# Substitutions in a nanobody designed against SepF

The target was cell division protein SepF from Actinomycetes.

Target sequence: MIKTLRPRSYDEAIDIGHYFCEGFAVVLDLTGLAPDDALSFVDFASGLVIGREGAMERVTPGVFVLHPHPGRAPTGTARPAITSA

Starting nanobody sequence: DVQLVESGGGLVQPGGSLRLSCAASGRTSDIFAMGWFRQAPGKEREFIGAILWSLGTTYYAVSEKGRFTISRDNSKNTLYLQMNSLRPEDTAVYYCAAAEILRNFRRPENYDYWGQGTLVTVSS

A model of the two together, with the target as the first chain:
């Protein structure tokens, strides 16, 4: 599952950890933050990803996706998220 | 593409110090993390440490605690490895590497770009 978070304060960093550790892919949108505040979240998210063997990629400036450790996708899930065209 | 060029290797006596450089060029804005590895003859490539490129946060292999320091110079797109208290077992080819996606940085397969390596020989 995917969870999108747009934190306004560092108090909300625990939500990133909660969903990521529950196995969610987390979209972290920091575009509404001052640069120093955004860097604090990137630092937190980076440490979380590294410690849990996940992946973190930049989608656009200020927007990141945190991928949990690669695991078995739910069996028999519906068609891929990207349409087959 | 990102291109990485290591330099600063050479012969040094036990107990000595050496600073390696890794100059990055090309599409360096895409780099998320950089790392240092080494490979002694007949051994697997070994993780030394890594840095989150924009953040500057550093991580080190437990075995290298206290002897090696990673730093960077953003104005030159250059990564450094300061090695102190060198021992004969530090003899190896040292590589820098760069990744666009942050993953477990201890694993060489998670890095997209590699330098040619620079030889460090520690011998009396």
């Amino acid at each position: 599952m995917i969870k999108t978070l747009r934190p306004r304060s560092y108090d909300e960093a625990i939500d990133i950890g909660h969903y990521f550790c529950e196995g969610f892919a987390v979209v972290l949108d920091l575009t509404g933050l001052a640069p120093d505040d955004a860097l604090s979240f990137v630092d937190f998210a980076s440490g979380l990803v590294i410690g849990r063997e996940g992946a973190m990629e930049r989608v656009t400036p200020g927007v990141f996706v945190l991928h949990p450790h690669p695991g078995r996708a739910p069996t028999g899930t519906a068609r891929p998220a990207i349409t087959s065209a | 593409d990102v291109q990485l060029v290591e330099s600063g290797g050479g012969l040094v006596q036990p107990g000595g110090s050496l600073r390696l450089s890794c100059a990055a060029s090309g599409r360096t804005s895409d780099i998320f993390a950089m790392g240092w590895f080494r490979q002694a003859p007949g051994k697997e490539r070994e993780f030394i440490g890594a840095i989150l490129w924009s953040l500057g946060t550093t991580y080190y292999a437990v075995s290298e605690k206290g002897r090696f320091t990673i730093s960077r110079d953003n104005s030159k797109n250059t990564l450094y490895l300061q090695m102190n208290s060198l021992r004969p077992e530090d003899t190896a080819v040292y590589y820098c590497a760069a990744a666009e996606i942050l993953r477990n940085f201890r694993r060489p397969e998670n890095y997209d770009y590699w330098g040619q390596g620079t030889l460090v020989t520690v011998s009396s």

Every structure and every change in binding here was computed, not measured.

## 1. F32H

Carrying F32H in CDR1, the nanobody was predicted to bind far worse than the starting sequence. Its F32 had rested against M56, E57 and F64 on the target's strands, whereas the histidine variant could not be placed reliably on SepF. Histidine is smaller and more polar, so it was probably a poor partner for the greasy methionine and phenylalanine there. The starting design remained the parent sequence.

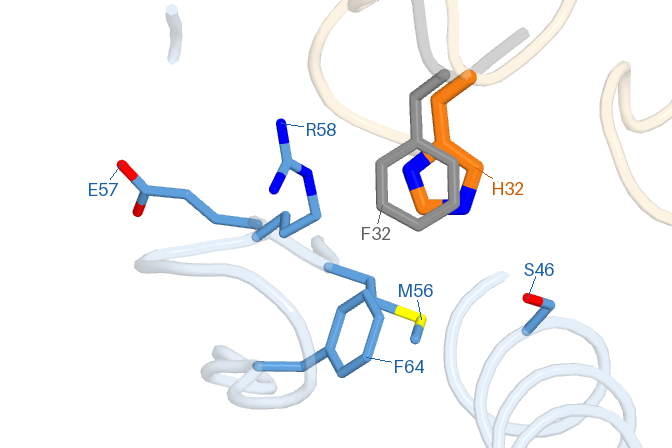
F32H beside target M56, E57 and F64, with the old side chain in gray, the new one in orange and target residues in blue. These views use one predicted model apiece and draw its polar contacts as dashes; the description keeps to bonds found in a majority of the models.

## 2. L52Y and Y59L

The variant combining L52Y and Y59L, both in CDR2, had lower predicted affinity than the parent sequence. Binder L52 had only grazed target S46, while Y59 had leaned on target I50, both in a helical stretch of SepF. No dependable complex emerged for the variant. Tyrosine at 52 may have crowded the helix, or leucine at 59 may have covered it less well, but the two effects could not be separated. Neither substitution was kept.

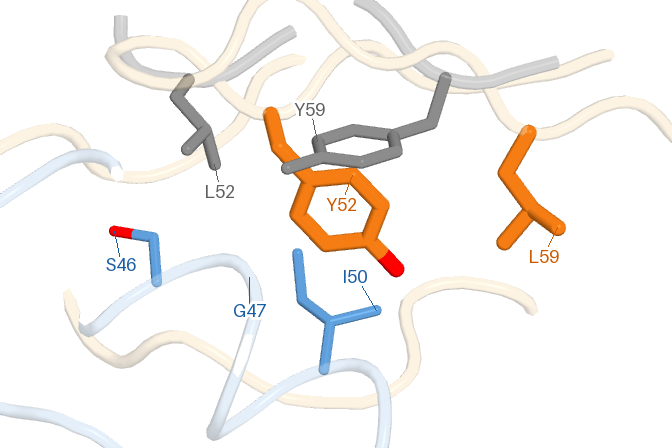
L52Y and Y59L with target S46, G47 and I50.

## 3. S54D

Swapping in S54D in CDR2 made the nanobody a stronger predicted binder. The serine had no consistent partner on SepF, but the aspartate formed a salt bridge with R58 on a target strand. The likely benefit came from putting a negative charge within reach of a positive one without sacrificing an existing contact. This variant became the parent sequence.

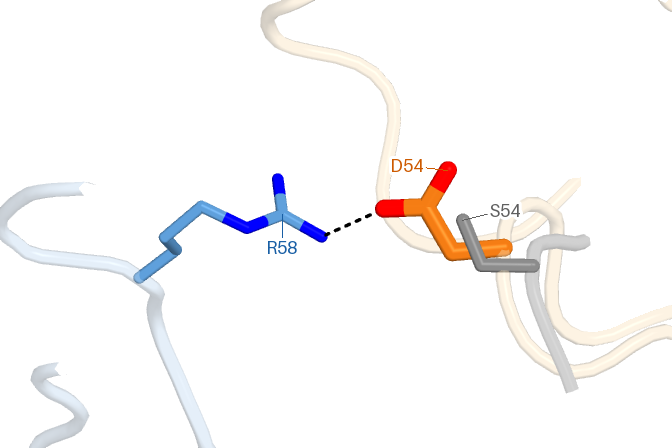
S54D with target R58.

## 4. L102R

Next came L102R in CDR3, which badly hurt predicted binding. Binder L102 had nestled among target S46, I50 and M56, bridging helix and strand, while its backbone hydrogen-bonded to that of M56. With arginine, the nanobody's placement became uncertain. A long, charged side chain was presumably hard to accommodate in this largely nonpolar spot, and the parent sequence kept leucine.

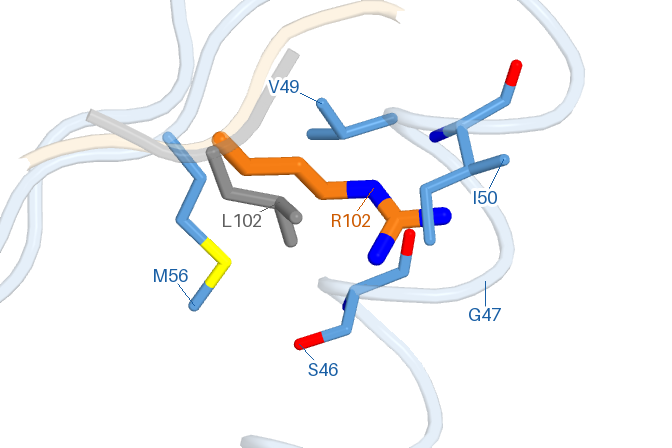
L102R, with the variant overlaid on the earlier design's pose, near target S46, V49, I50 and M56.

## 5. F32Y

Predicted binding dropped sharply with F32Y in CDR1. The parent's phenylalanine had lain against target M56, E57 and F64, but the tyrosine variant gave no trustworthy binding geometry to compare. Tyrosine adds only a hydroxyl, which suggested that this patch lacked either the room or a hydrogen-bonding partner for it. F32 stayed.

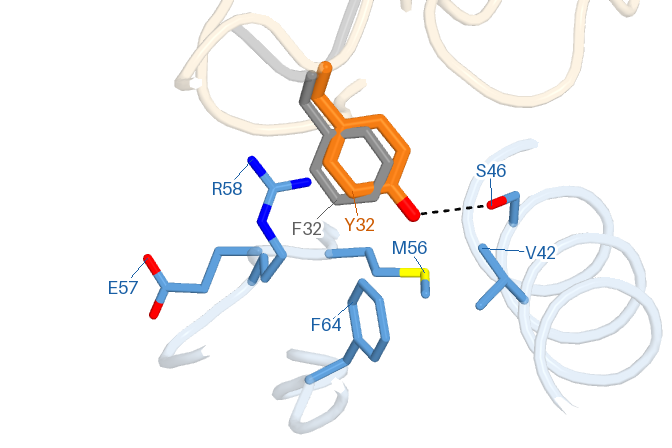
F32Y among target V42, S46, M56, E57 and F64.

## 6. L102I

As for L102I, the nanobody ended up with much weaker modelled binding. Isoleucine preserved the backbone hydrogen bond and packing with target M56, but lost leucine's contacts with S46 and I50 on the helix. Binder F32 picked up a contact with target R58, which evidently did not compensate. Isoleucine branches closer to the backbone than leucine, so shape seemed to matter here as well as hydrophobicity. The substitution was dropped.

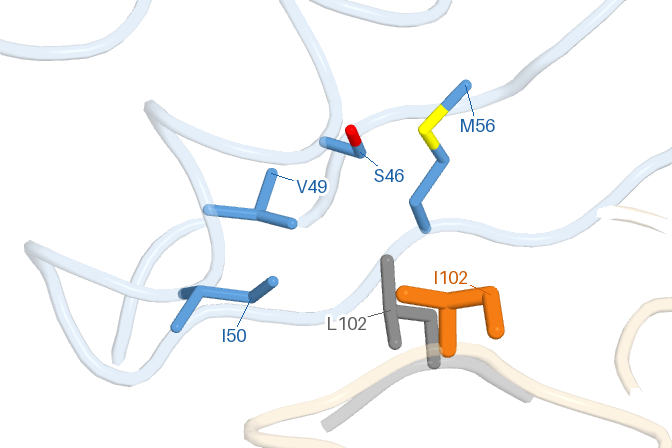
L102I with target S46, V49, I50 and M56.

## 7. R103H

With R103H in CDR3, the nanobody was expected to bind worse than the parent sequence. Histidine touched target A55 just as arginine had, but the salt bridge between binder R107 and target E53 disappeared. The substitution may therefore have acted indirectly, by altering how CDR3 met that target loop. R103 was retained.

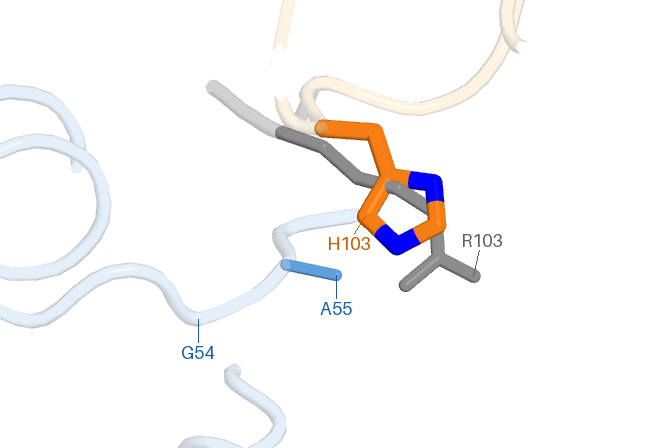
R103H next to target G54 and A55.

## 8. Y59F and F105W

The variant pairing Y59F in CDR2 with F105W in CDR3 was computed to be strongly affinity-lowering. Both original rings had contacted target I50, and the altered nanobody found no convincing position on SepF. One substitution removed a hydroxyl and the other enlarged a ring, so lost hydrogen-bonding capacity and crowding around I50 were both plausible causes. Neither could be blamed individually, and both were discarded.

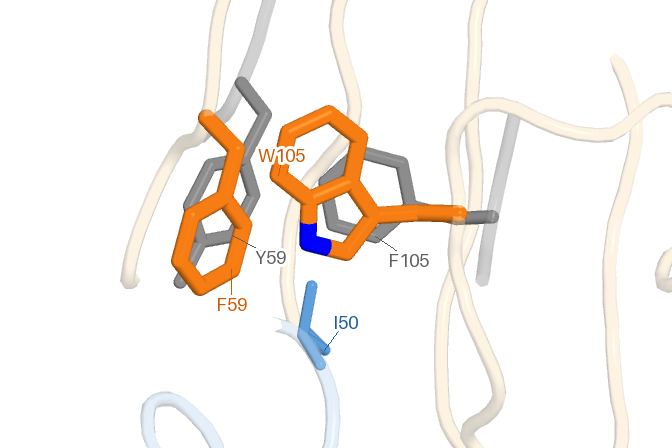
Y59F and F105W around target I50.

## 9. I101Y

Introducing I101Y in CDR3 left the nanobody a far weaker binder in the prediction. Isoleucine had sat against target E57, and tyrosine kept that contact while also reaching target R79. The contacts did not explain the loss, although they showed that touching more of the target need not help. The parent sequence kept I101.

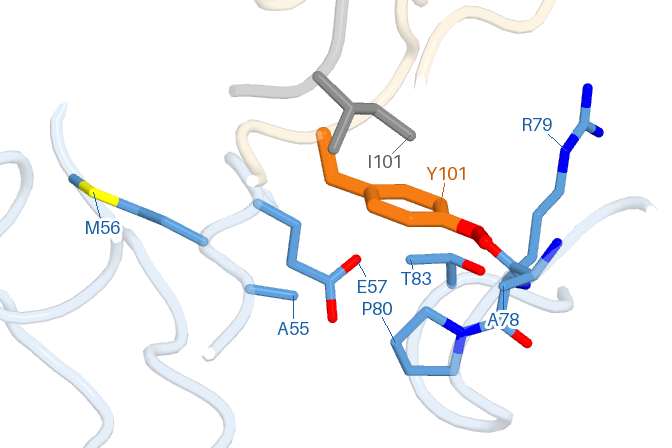
I101Y with target residues including A55, M56, E57 and R79.

## 10. S29R and F105L

Consider S29R in CDR1 together with F105L in CDR3: the pair helped predicted binding. Binder R29 only brushed target R58, as serine had, and L105 took over phenylalanine's contact with target I50. Leucine is a reasonable nonpolar partner for isoleucine, but the essentially unchanged contacts gave no clear reason for the gain and no way to divide the credit. Both substitutions joined S54D in the parent sequence.

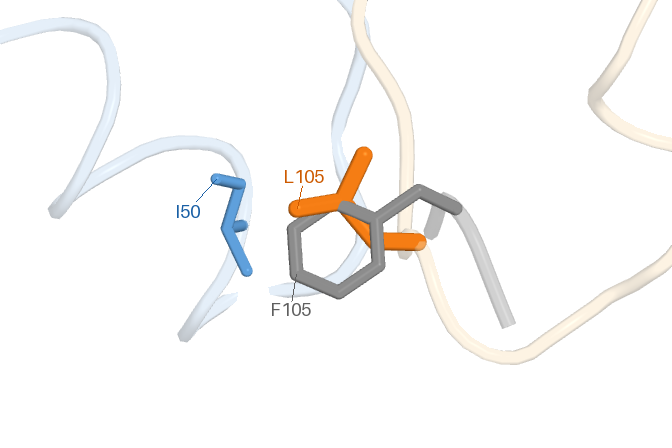
F105L beside target I50.

## 11. L105Y

Modelled binding fell with L105Y in CDR3. Tyrosine still met target I50, and hydrogen bonds even appeared elsewhere: a backbone bond linking binder R29 to target R58, and one from binder T57 to target D43. Those additions left the decline unexplained, though a compact nonpolar side chain may simply have suited I50 better than a large ring bearing a hydroxyl. L105 stayed.

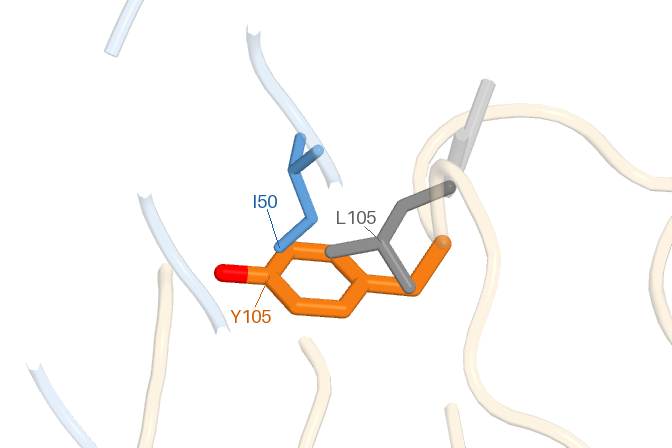
L105Y beside target I50.

## 12. L102I in the updated parent sequence

As for L102I, now alongside S29R and F105L, the nanobody again ended up with worse predicted binding. This time isoleucine held on to target I50 and the backbone hydrogen bond with M56, but no longer packed against S46 or M56. Binder T57 gained a hydrogen bond to target D43. In both backgrounds isoleucine covered only part of leucine's footprint, suggesting that leucine's shape let it reach helix and strand together. L102 was kept.

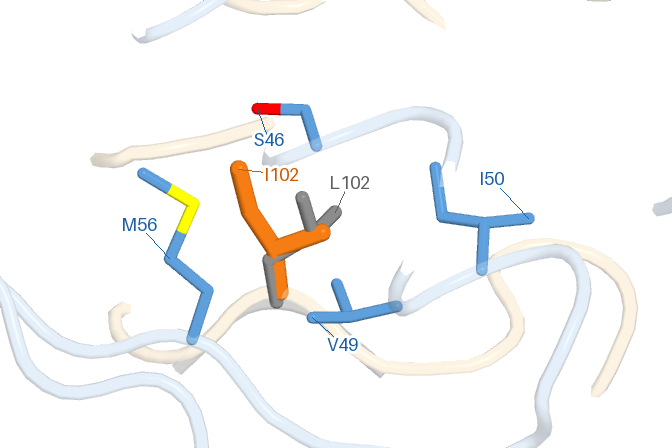
L102I near target S46, V49, I50 and M56.

## 13. R103K

Carrying R103K in CDR3, the nanobody was modelled as binding worse than the parent sequence. Lysine preserved both the positive charge and the contact with target A55, so the contacts offered no explanation. Charge alone was apparently insufficient, and arginine's longer reach or flat guanidinium group may have mattered. Lysine was not carried forward.

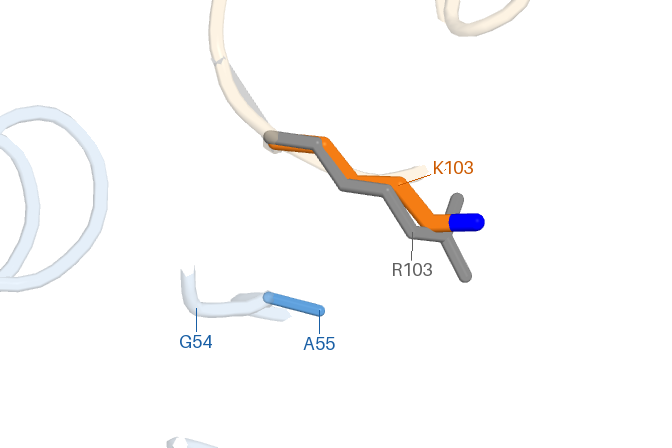
R103K next to target G54 and A55.

## 14. R103V

Variant R103V showed a large loss of predicted affinity. Valine still touched target A55, but the nanobody moved on SepF. Binder L105 came away from target I50, and binder R107 lost its salt bridge to target E53, while binder R29 gained a backbone hydrogen bond with target R58. A short, beta-branched residue may have reshaped CDR3 at its neighbors' expense. The parent sequence was unchanged.

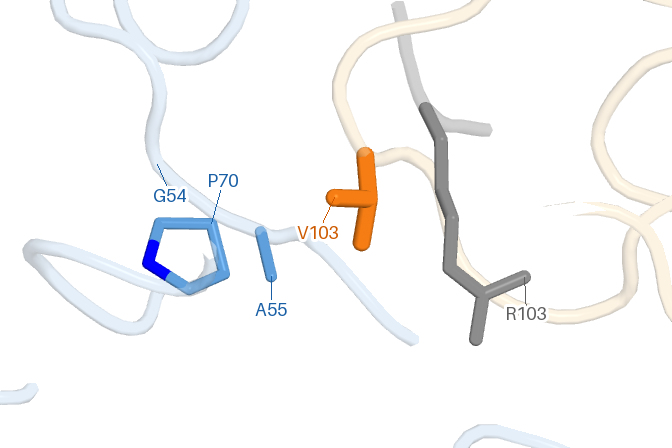
R103V with target G54, A55 and P70.

## 15. L55F

Swapping in L55F in CDR2 produced a stronger predicted binder. Leucine had contacted L39, V42 and D43 on the target helix. Phenylalanine kept L39 and V42 but exchanged the acidic D43 for target F64, a more natural partner for an aromatic ring.

Elsewhere, binder R29 and I31 gained backbone hydrogen bonds with target R58, and binder T57 hydrogen-bonded to target D43. Better nonpolar packing and these polar contacts may both have contributed. F55 entered the parent sequence.

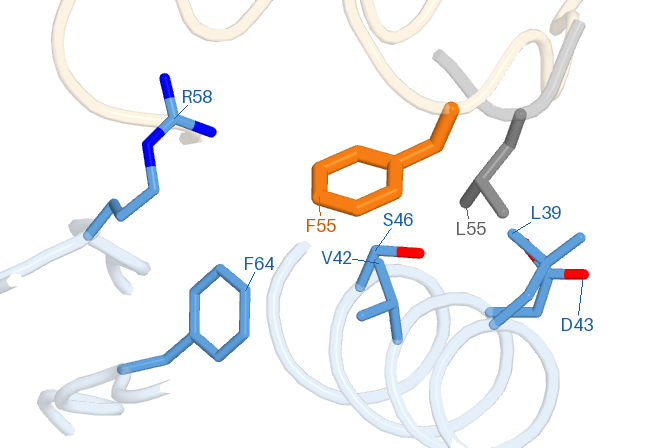
L55F among target L39, V42, D43, R58 and F64.

## 16. F32L

Then there was F32L in CDR1, which severely hurt computed binding. Leucine retained target M56 but lost phenylalanine's contacts with E57 and F64. Binder F55 also lost touch with target F64, and the parent's hydrogen bonds from binder I31 to target R58 and from binder Y59 to target S46 were gone. Taken with histidine and tyrosine, this suggested that the site needed a ring that was both flat and nonpolar. F32 remained.

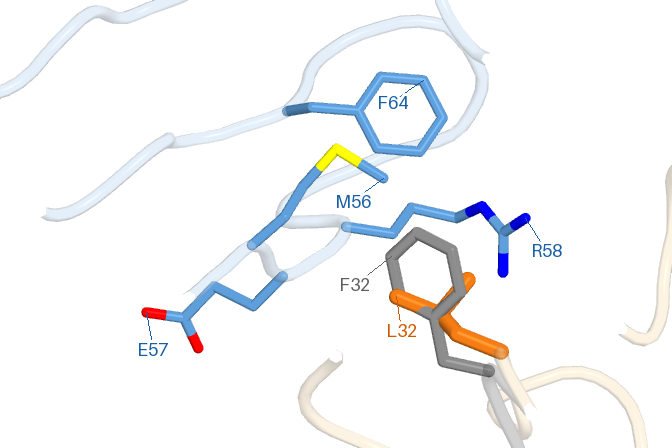
F32L with target M56, E57, R58 and F64.

## 17. F55V

Predicted binding stayed about level with F55V in CDR2. Valine contacted target V42 and D43, giving up L39 and F64, and the nanobody settled into a different position. Hydrogen bonds from binder I31, Y59 and N104 to target R58, S46 and E53, respectively, were lost. Why these losses cost so little was not apparent from the contacts. With no clear gain, the parent sequence kept F55.

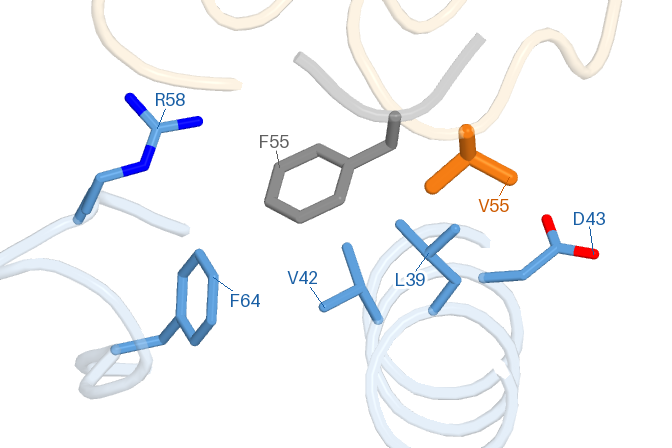
F55V among target L39, V42, D43 and F64.

## 18. R103W

As for R103W in CDR3, the nanobody ended up far worse in predicted binding. Tryptophan lay against target A73 instead of A55. Target E53 lost its hydrogen bond and packing with binder N104, as well as its salt bridge with binder R107. The bulky indole probably could not sit where arginine had, disturbing the neighboring CDR3 residues. The substitution was rejected.

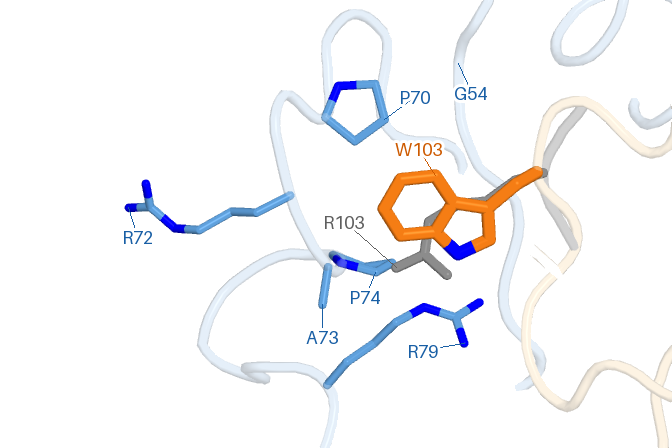
R103W, with the old binder overlaid on the new pose, near target G54, P70, R72 and A73.

## The best design and what SepF wants from a binder

The top-ranked design was variant 15, carrying S29R, S54D, L55F and F105L. It was predicted to bind far better than the starting nanobody, with a confidently modelled interface.

Final sequence: DVQLVESGGGLVQPGGSLRLSCAASGRTRDIFAMGWFRQAPGKEREFIGAILWDFGTTYYAVSEKGRFTISRDNSKNTLYLQMNSLRPEDTAVYYCAAAEILRNLRRPENYDYWGQGTLVTVSS

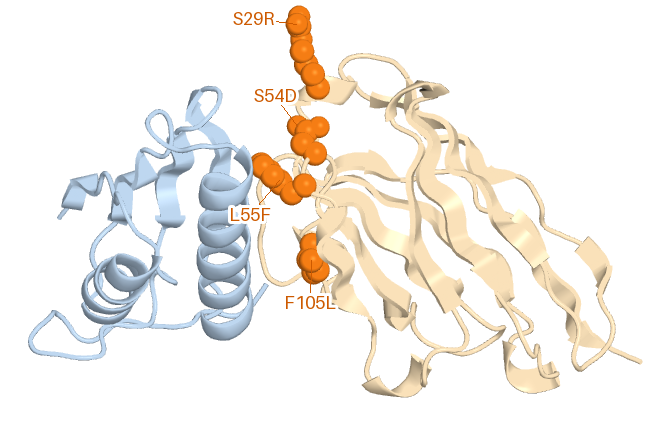
The final complex, with SepF in pale blue, the nanobody in pale orange and the side chains that differ from the start as orange spheres.

The predictions favored a closely fitted nonpolar core. Binder position 32 preferred phenylalanine against target M56, E57 and F64. Position 102 preferred leucine, spanning target S46, I50 and M56 while pairing with the M56 backbone. Around these, binder Y59 and L105 covered target I50, and binder I101 rested on target E57. Position 55 was more forgiving: phenylalanine against target L39, V42 and F64 improved on leucine, but valine did about as well as phenylalanine.

The favored polar contacts centered on two charged residues of SepF. Target R58 took a salt bridge from an aspartate at binder position 54 and backbone hydrogen bonds with CDR1. Target E53 paired with binder N104 and R107, while arginine at nearby binder position 103 outperformed every replacement tried. Binder T57 and Y59 added hydrogen bonds to D43 and S46 on the target helix.

The predictions argued against polar rings or leucine at binder position 32, arginine or beta-branching at 102, tyrosine at 101 or 105, and replacing R103. Even conservative substitutions such as F32Y, L102I and R103K weakened predicted binding, so chemical similarity was a poor guide at those positions.